# Recognition of a DUF2288 protein by a nanobody

The starting design is a 113-residue nanobody (VHH) with no reliably predicted way of sitting on its target, a DUF2288 domain-containing protein from Burkholderiales. All structures and binding verdicts here come from computation, and none from experiment.

Target sequence, possibly one domain of the protein: MSKLQLTATDILRSRLNQETARLPFAELFRHFAAGSVVLVADGLDLVEVAVQFSQDNKTQVAQWMESGKIARASDQDAQKWVDQAQELWAVVVSPWVLVQENKASA

Starting nanobody: QVQLQESGGGLVQAGGSLRLSCAASGNPFSIKYTGWYRQAPGKEREFVAAISRRSIKAYADSVKGRFTISRDNAKNTVYLQMNSLKPEDTAVYYCASDVYDYWGQGTQVTVSS

A model of the two together, with the target as the first chain:
Amino acid sequence: MSKLQLTATDILRSRLNQETARLPFAELFRHFAAGSVVLVADGLDLVEVAVQFSQDNKTQVAQWMESGKIARASDQDAQKWVDQAQELWAVVVSPWVLVQENKASA
Amino acid sequence: QVQLQESGGGLVQAGGSLRLSCAASGNPFSIKYTGWYRQAPGKEREFVAAISRRSIKAYADSVKGRFTISRDNAKNTVYLQMNSLKPEDTAVYYCASDVYDYWGQGTQVTVSS
Repeated sequence: MSKLQLTATDILRSRLNQETARLPFAELFRHFAAGSVVLVADGLDLVEVAVQFSQDNKTQVAQWMESGKIARASDQDAQKWVDQAQELWAVVVSPWVLVQENKASA
Repeated sequence: QVQLQESGGGLVQAGGSLRLSCAASGNPFSIKYTGWYRQAPGKEREFVAAISRRSIKAYADSVKGRFTISRDNAKNTVYLQMNSLKPEDTAVYYCASDVYDYWGQGTQVTVSS
């Protein structure tokens, strides 16, 4: 039943999952203003995206950016989140703050 | 390079109003974010309100509808208009920006019952 030993990636994934939190956008606002907030589309697993950022997978990140599955948060995003008092799922992979509106599972 | 100066605090009765100012000097055009925070004795510093350079505004739930943040770009100053003040608003109020990791001495706001 299950593994006898976790890989380095499994350990990283577990840590990033534990560090993922649901926060009001107001607490993320300064990161948005600095251009550091990245919005992750609902179809992606936020923690898996954080793993790829942490591992500096430039090819995968570029593909997500190009296809629009991730993007830096826009002024329209920020205005919506302010207007709705929105909470976001967030994880820090310095210098980025990755956010998602609807996390499928914890 | 950028310096922030808080002012406008004082003693006010519950239900009253105060206007706090955060004046920027140095190179204020680099500022993308200005935020107000407050700290009451024995409590952690908490977010109050913020404004981006493009005037997107955010407020803590505890102050929505009572406090208004604004900016006067000609004076490089951000204001916090505080109306309907309550004793629980009593705190030292600090302004901060994204340019420096700076917390000044703050300005004391005391709301008496």

Residues are numbered sequentially along each chain, not by an antibody scheme. Every substitution is in the nanobody. Each mutant is built from and compared with the template, meaning the best design so far.

## 1. p.Tyr33Phe and p.Lys57Ala

This mutant removes the hydroxyl from Tyr33 in the nanobody's CDR1 and trims the charged Lys57 in CDR2. Neither residue has known contacts, since the template's placement is uncertain. Predicted binding is reduced. The mutant's placement is also uncertain, so contacts cannot explain the loss.

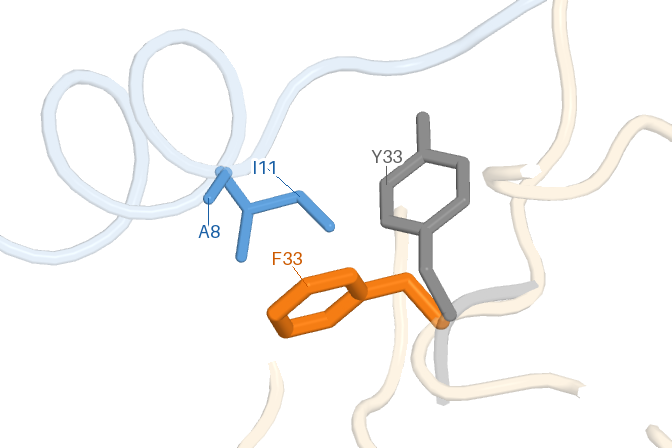
Close-up of p.Tyr33Phe near target Ala8 and Ile11, with the old binder laid onto the new pose, the old side chain gray, the new one orange and target residues blue. Here and below, any dashes link polar atoms that lie close in one sampled model; the discussion ignores those that don't recur across predictions.

## 2. p.Tyr33Leu

The nanobody's aromatic Tyr33, which has no established partner, becomes a smaller, aliphatic leucine. The mutant ranks worse. No dependable binding mode emerges, and the starting design remains the template.

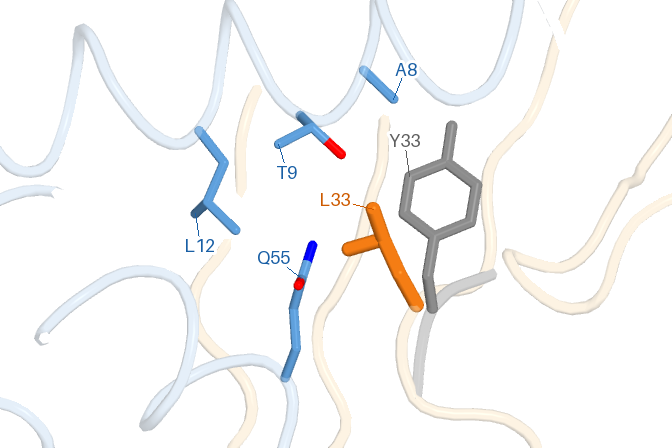
p.Tyr33Leu with target Ala8, Thr9, Leu12 and Gln55, the old binder laid onto the new pose.

## 3. p.Ile56Val and p.Lys57Thr

Two CDR2 neighbours without assigned contacts change together: Ile56 loses a carbon, and Lys57 becomes a short, neutral threonine. The mutant is inferior by the score. Its orientation is unresolved, and neither substitution can be singled out as the cause.

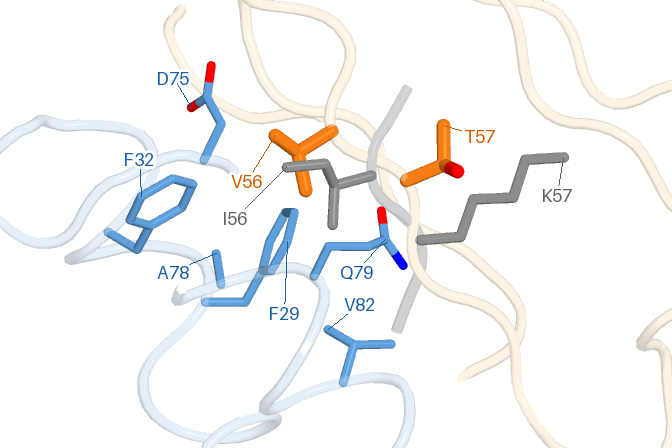
p.Ile56Val and p.Lys57Thr with target Phe29, Phe32, Asp75, Ala78, Gln79 and Val82.

## 4. p.Tyr33Ile and p.Tyr59Thr

Two nanobody tyrosines, one in CDR1 and one in CDR2, give way to smaller, β-branched residues. What either ring touches is unknown. The mutant is expected to be a weaker binder, and it offers no trustworthy interface from which to infer why.

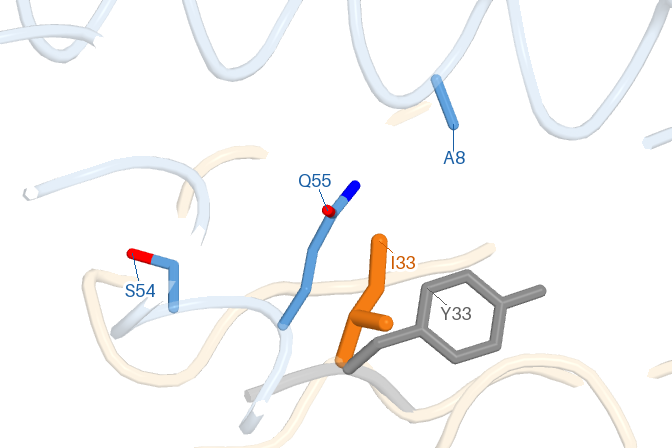
p.Tyr33Ile with target Ala8, Ser54 and Gln55, the old binder laid onto the new pose.

## 5. p.Lys32Val and p.Ser52Asp

The nanobody loses a positive charge at Lys32 in CDR1 and gains a negative one at Ser52 in CDR2, both positions without defined partners. Predicted binding is reduced. With the complex still uncertain, the loss cannot be traced to a particular charge interaction.

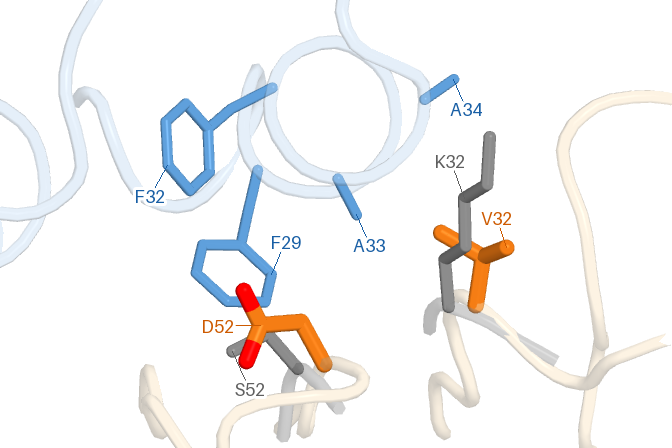
p.Lys32Val and p.Ser52Asp with target Phe29, Phe32, Ala33 and Ala34.

## 6. p.Tyr33Trp and p.Ile56Phe

Larger aromatic side chains replace the nanobody's Tyr33 and Ile56, neither of which has reliable contacts. The mutant ranks worse. Large rings can bury much surface when there is room for them, but these yield no convincing fit.

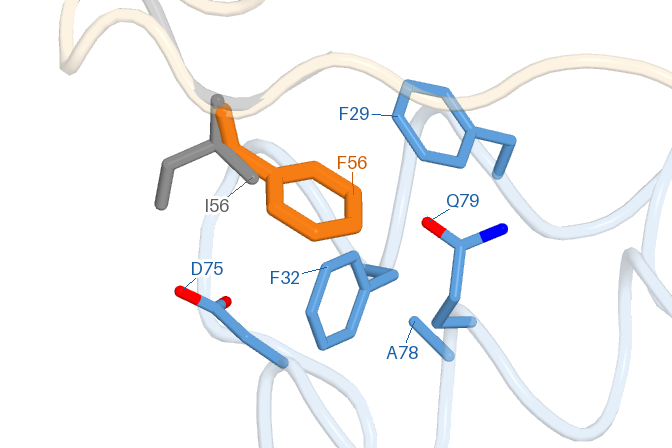
p.Ile56Phe with target Phe29, Phe32, Asp75, Ala78 and Gln79, the old binder laid onto the new pose.

## 7. p.Ser52Asp and p.Tyr59Phe

In CDR2, where contacts are undefined, Ser52 becomes acidic and Tyr59 loses its hydroxyl. The mutant is inferior by the score and has no settled placement. Both mutants carrying nanobody Asp52 fare poorly, which may reflect an unwelcome charge, although each includes a second substitution.

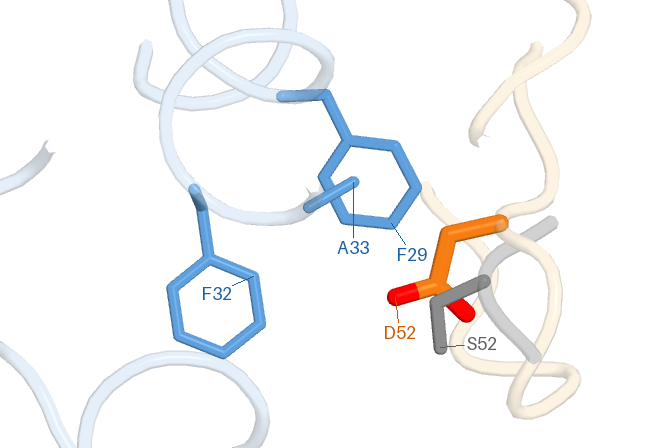
p.Ser52Asp with target Phe29, Phe32 and Ala33.

## 8. p.Ala50Val

Ala50, at the start of the nanobody's CDR2 and without a known partner, gains two methyl groups. The mutant is expected to be a weaker binder. The loss belongs to this one substitution, but the model is too uncertain to reveal its cause.

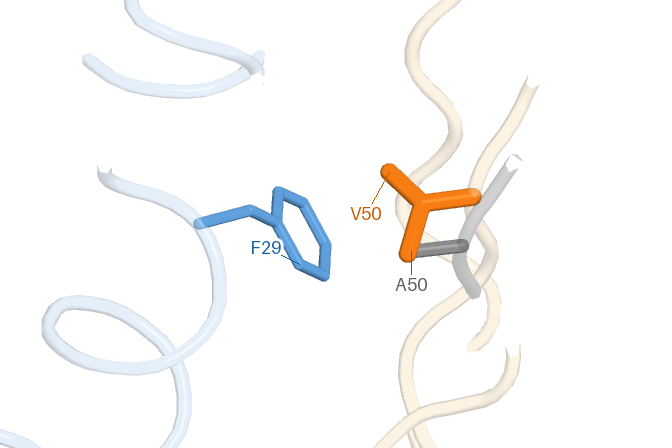
p.Ala50Val with target Phe29.

## 9. p.Lys32Gln and p.Ile51Leu

The nanobody's Lys32 becomes a neutral but polar glutamine, while Ile51 in CDR2 becomes its isomer, leucine. Neither original residue has assigned contacts. The mutant ranks worse, and these modest changes leave its orientation in doubt.

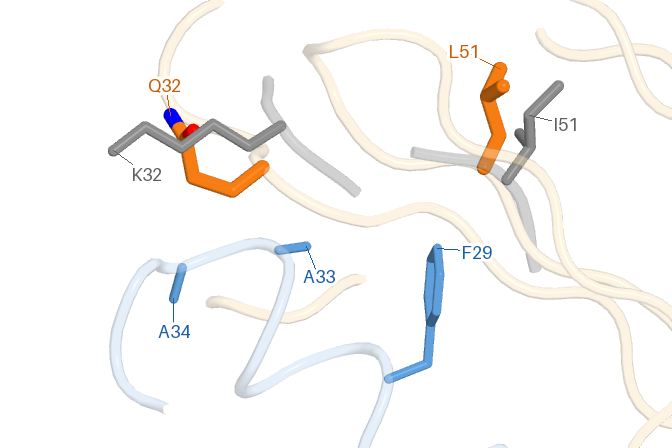
p.Lys32Gln and p.Ile51Leu with target Phe29, Ala33 and Ala34.

## 10. p.Lys32Phe and p.Ala50Val

Hydrophobic surface is added at the nanobody's Lys32 and Ala50, whose partners are unknown. Predicted binding is reduced, and no credible interface forms. Since p.Ala50Val also loses ground alone, the effect of the phenylalanine remains unclear.

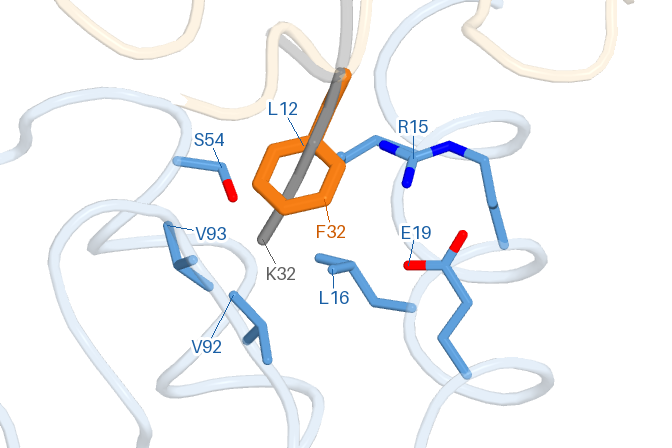
p.Lys32Phe with target residues including Leu12, Arg15, Leu16 and Glu19, the old binder laid onto the new pose.

## 11. p.Tyr33Met and p.Ile56Val

A flexible methionine replaces the nanobody's Tyr33, and valine shortens Ile56, again with no established contacts to lose. Predicted binding is essentially unchanged. The placement stays uncertain, and the substitutions could be individually neutral or could offset each other. The starting design is still the template.

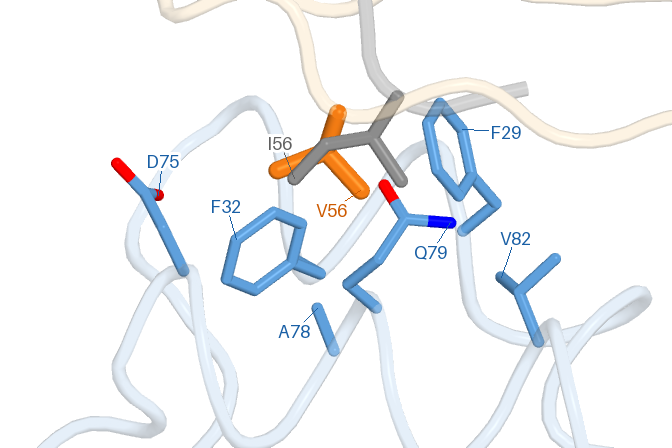
p.Ile56Val with target Phe29, Phe32, Asp75, Ala78, Gln79 and Val82.

## 12. p.Ala58Leu

Ala58 in the nanobody's CDR2, which has no defined contacts, becomes a longer, branched leucine. The mutant is expected to be a far stronger binder and becomes the template.

The nanobody now takes a well-defined position, with its Leu58 resting against target Ala26, Phe29 and Val82. These nonpolar residues come from helical segments far apart in the target's sequence. Leucine probably has the reach to bridge them and shield them from water, which alanine's single methyl group lacks.

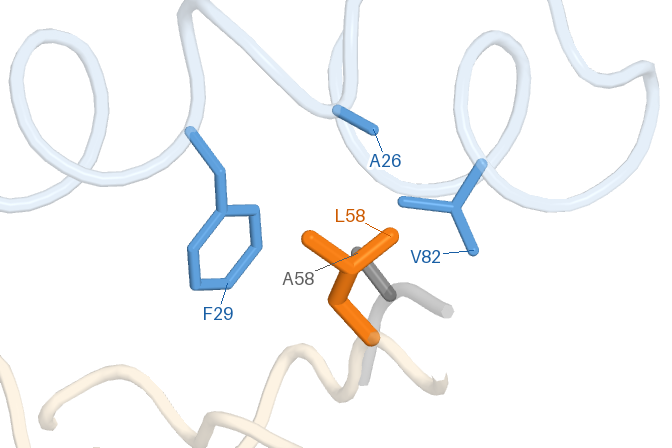
p.Ala58Leu with target Ala26, Phe29 and Val82.

## 13. p.Ser52Thr and p.Lys57Thr

Threonine replaces two CDR2 residues. In the template, the nanobody's Ser52 lies against target Phe29, and its Lys57 only grazes target Val82. The mutant is superior by the score, and both substitutions are carried forward.

Nanobody Thr52 keeps the contact with target Phe29 and adds target Phe32 and Ala33, while nanobody Thr57 lightly brushes target Phe29 and Val82. The extra methyl at position 52 plausibly fills space on this nonpolar patch. The credit cannot be divided, however, and p.Lys57Thr is also part of the lower-ranking mutant 3.

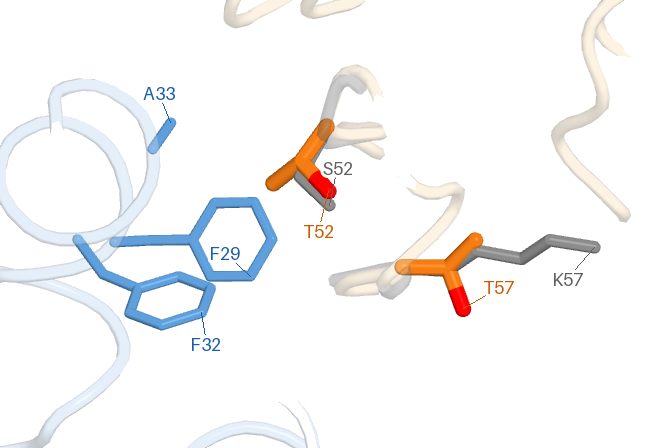
p.Ser52Thr and p.Lys57Thr with target Phe29, Phe32 and Ala33.

## 14. p.Thr52Trp and p.Asp98Ile

The nanobody's Thr52, nestled against target Phe29, Phe32 and Ala33, becomes tryptophan. Its Asp98 in CDR3, which just reaches target Arg30, becomes isoleucine. The mutant ranks far worse, so the template stands.

The complex no longer has a reliable arrangement. The indole ring may be too large for a space that accepts serine and threonine. Removing an acidic group near the target's arginine could also contribute, and the two effects cannot be separated.

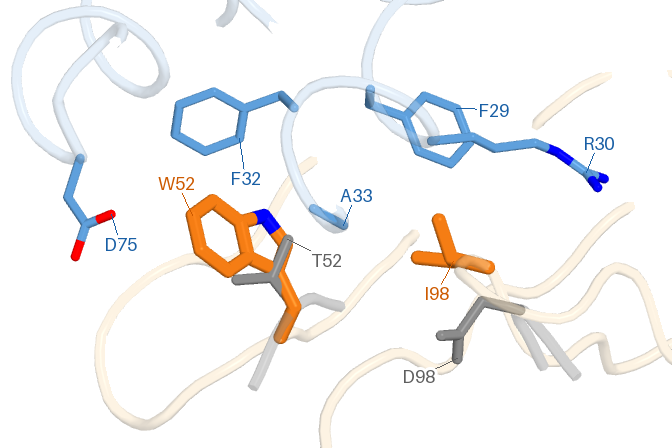
p.Thr52Trp and p.Asp98Ile with target Phe29, Arg30, Phe32, Ala33 and Asp75.

## 15. p.Leu58Asn

The nanobody's Leu58, which spans target Ala26, Phe29 and Val82, becomes asparagine, similar in shape but polar. Predicted binding is greatly reduced, and the template keeps its leucine.

Nanobody Asn58 still meets target Phe29 but loses target Ala26 and Val82. An amide is costly to strip of water, and these hydrocarbon side chains offer no hydrogen bonds in return. Together with the alanine result, this suggests that the position needs both reach and nonpolar character.

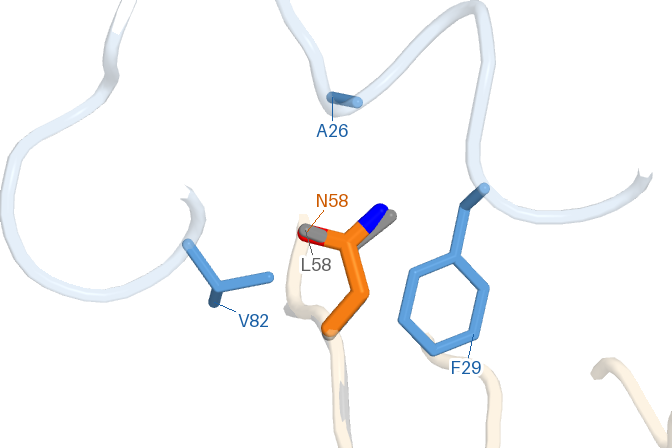
p.Leu58Asn with target Ala26, Phe29 and Val82.

## 16. p.Tyr33Leu and p.Ile56Val

Two nanobody side chains become smaller. In the template, Tyr33 lies against target Phe29, Arg30 and Ala33, and Ile56 against target Phe29, Phe32 and Asp75. Predicted binding is improved, and the mutant becomes the template.

Nanobody Leu33 keeps the tyrosine's partners, while Val56 keeps the isoleucine's and adds target Ala78 and Gln79. Elsewhere, the backbone of nanobody Thr57 gains a hydrogen bond to target Gln79, and nanobody Ala50 loses contact with target Phe29. The smaller side chains may let CDR2 settle closer to the helix carrying target Gln79, though neither can be credited alone.

Both substitutions appear earlier without benefit, p.Tyr33Leu in mutant 2 and p.Ile56Val in mutants 3 and 11. Their value may depend on being paired, or on an interface that is already anchored.

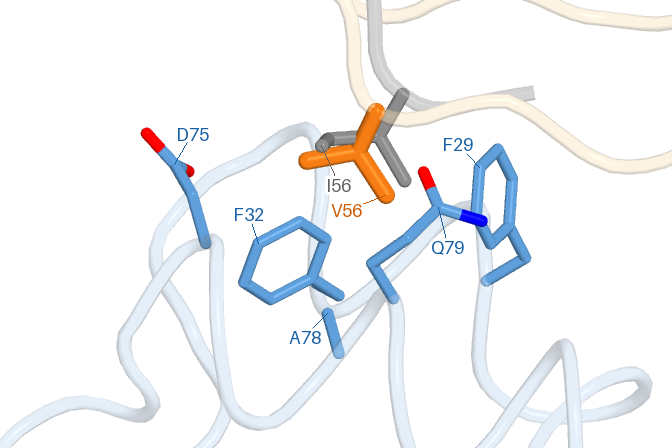
p.Ile56Val with target Phe29, Phe32, Asp75, Ala78 and Gln79.

## The resulting design

Mutant 16 is the best design overall, carrying p.Tyr33Leu, p.Ser52Thr, p.Ile56Val, p.Lys57Thr and p.Ala58Leu. It ranks far better than the start, and its interface is predicted with confidence.

Final nanobody: QVQLQESGGGLVQAGGSLRLSCAASGNPFSIKLTGWYRQAPGKEREFVAAITRRSVTLYADSVKGRFTISRDNAKNTVYLQMNSLKPEDTAVYYCASDVYDYWGQGTQVTVSS

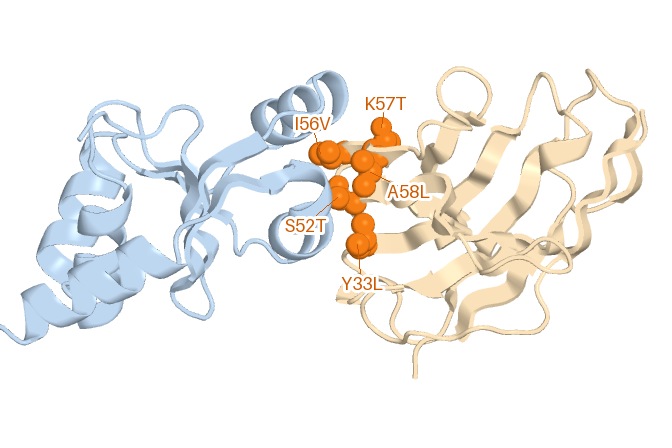
The whole final complex, with the target pale blue, the binder pale orange and side chains that differ from the start shown as orange spheres.

## What the target wants from a binder

The predictions favor covering a largely nonpolar helical surface centred on target Phe29, mainly with CDR2. The clearest requirement is a leucine-like side chain at nanobody position 58 to bridge target Ala26, Phe29 and Val82. Alanine and asparagine each rank far worse there.

Around this anchor, the models favor compact side chains, although the evidence comes from paired substitutions. Nanobody Thr52 fits against target Phe29, Phe32 and Ala33. Nanobody Val56 reaches from the same two phenylalanines to target Asp75, Ala78 and Gln79, and nanobody Leu33 covers target Phe29, Arg30 and Ala33.

Polar contacts complete the modelled interface. The backbone of nanobody Thr57 hydrogen-bonds to target Gln79, and nanobody Arg54 forms a salt bridge with target Asp75. That pairing suggests keeping a positive charge at position 54, though no mutant tests it.

The predictions argue most firmly against a very small or polar residue at nanobody position 58. More tentatively, they disfavor tryptophan or aspartate at its position 52, each seen only alongside another substitution, and valine at position 50, tried only before the nanobody has a defined placement. Such early verdicts deserve caution, because a substitution that ranks poorly without an anchor can still belong to a better design once one is in place.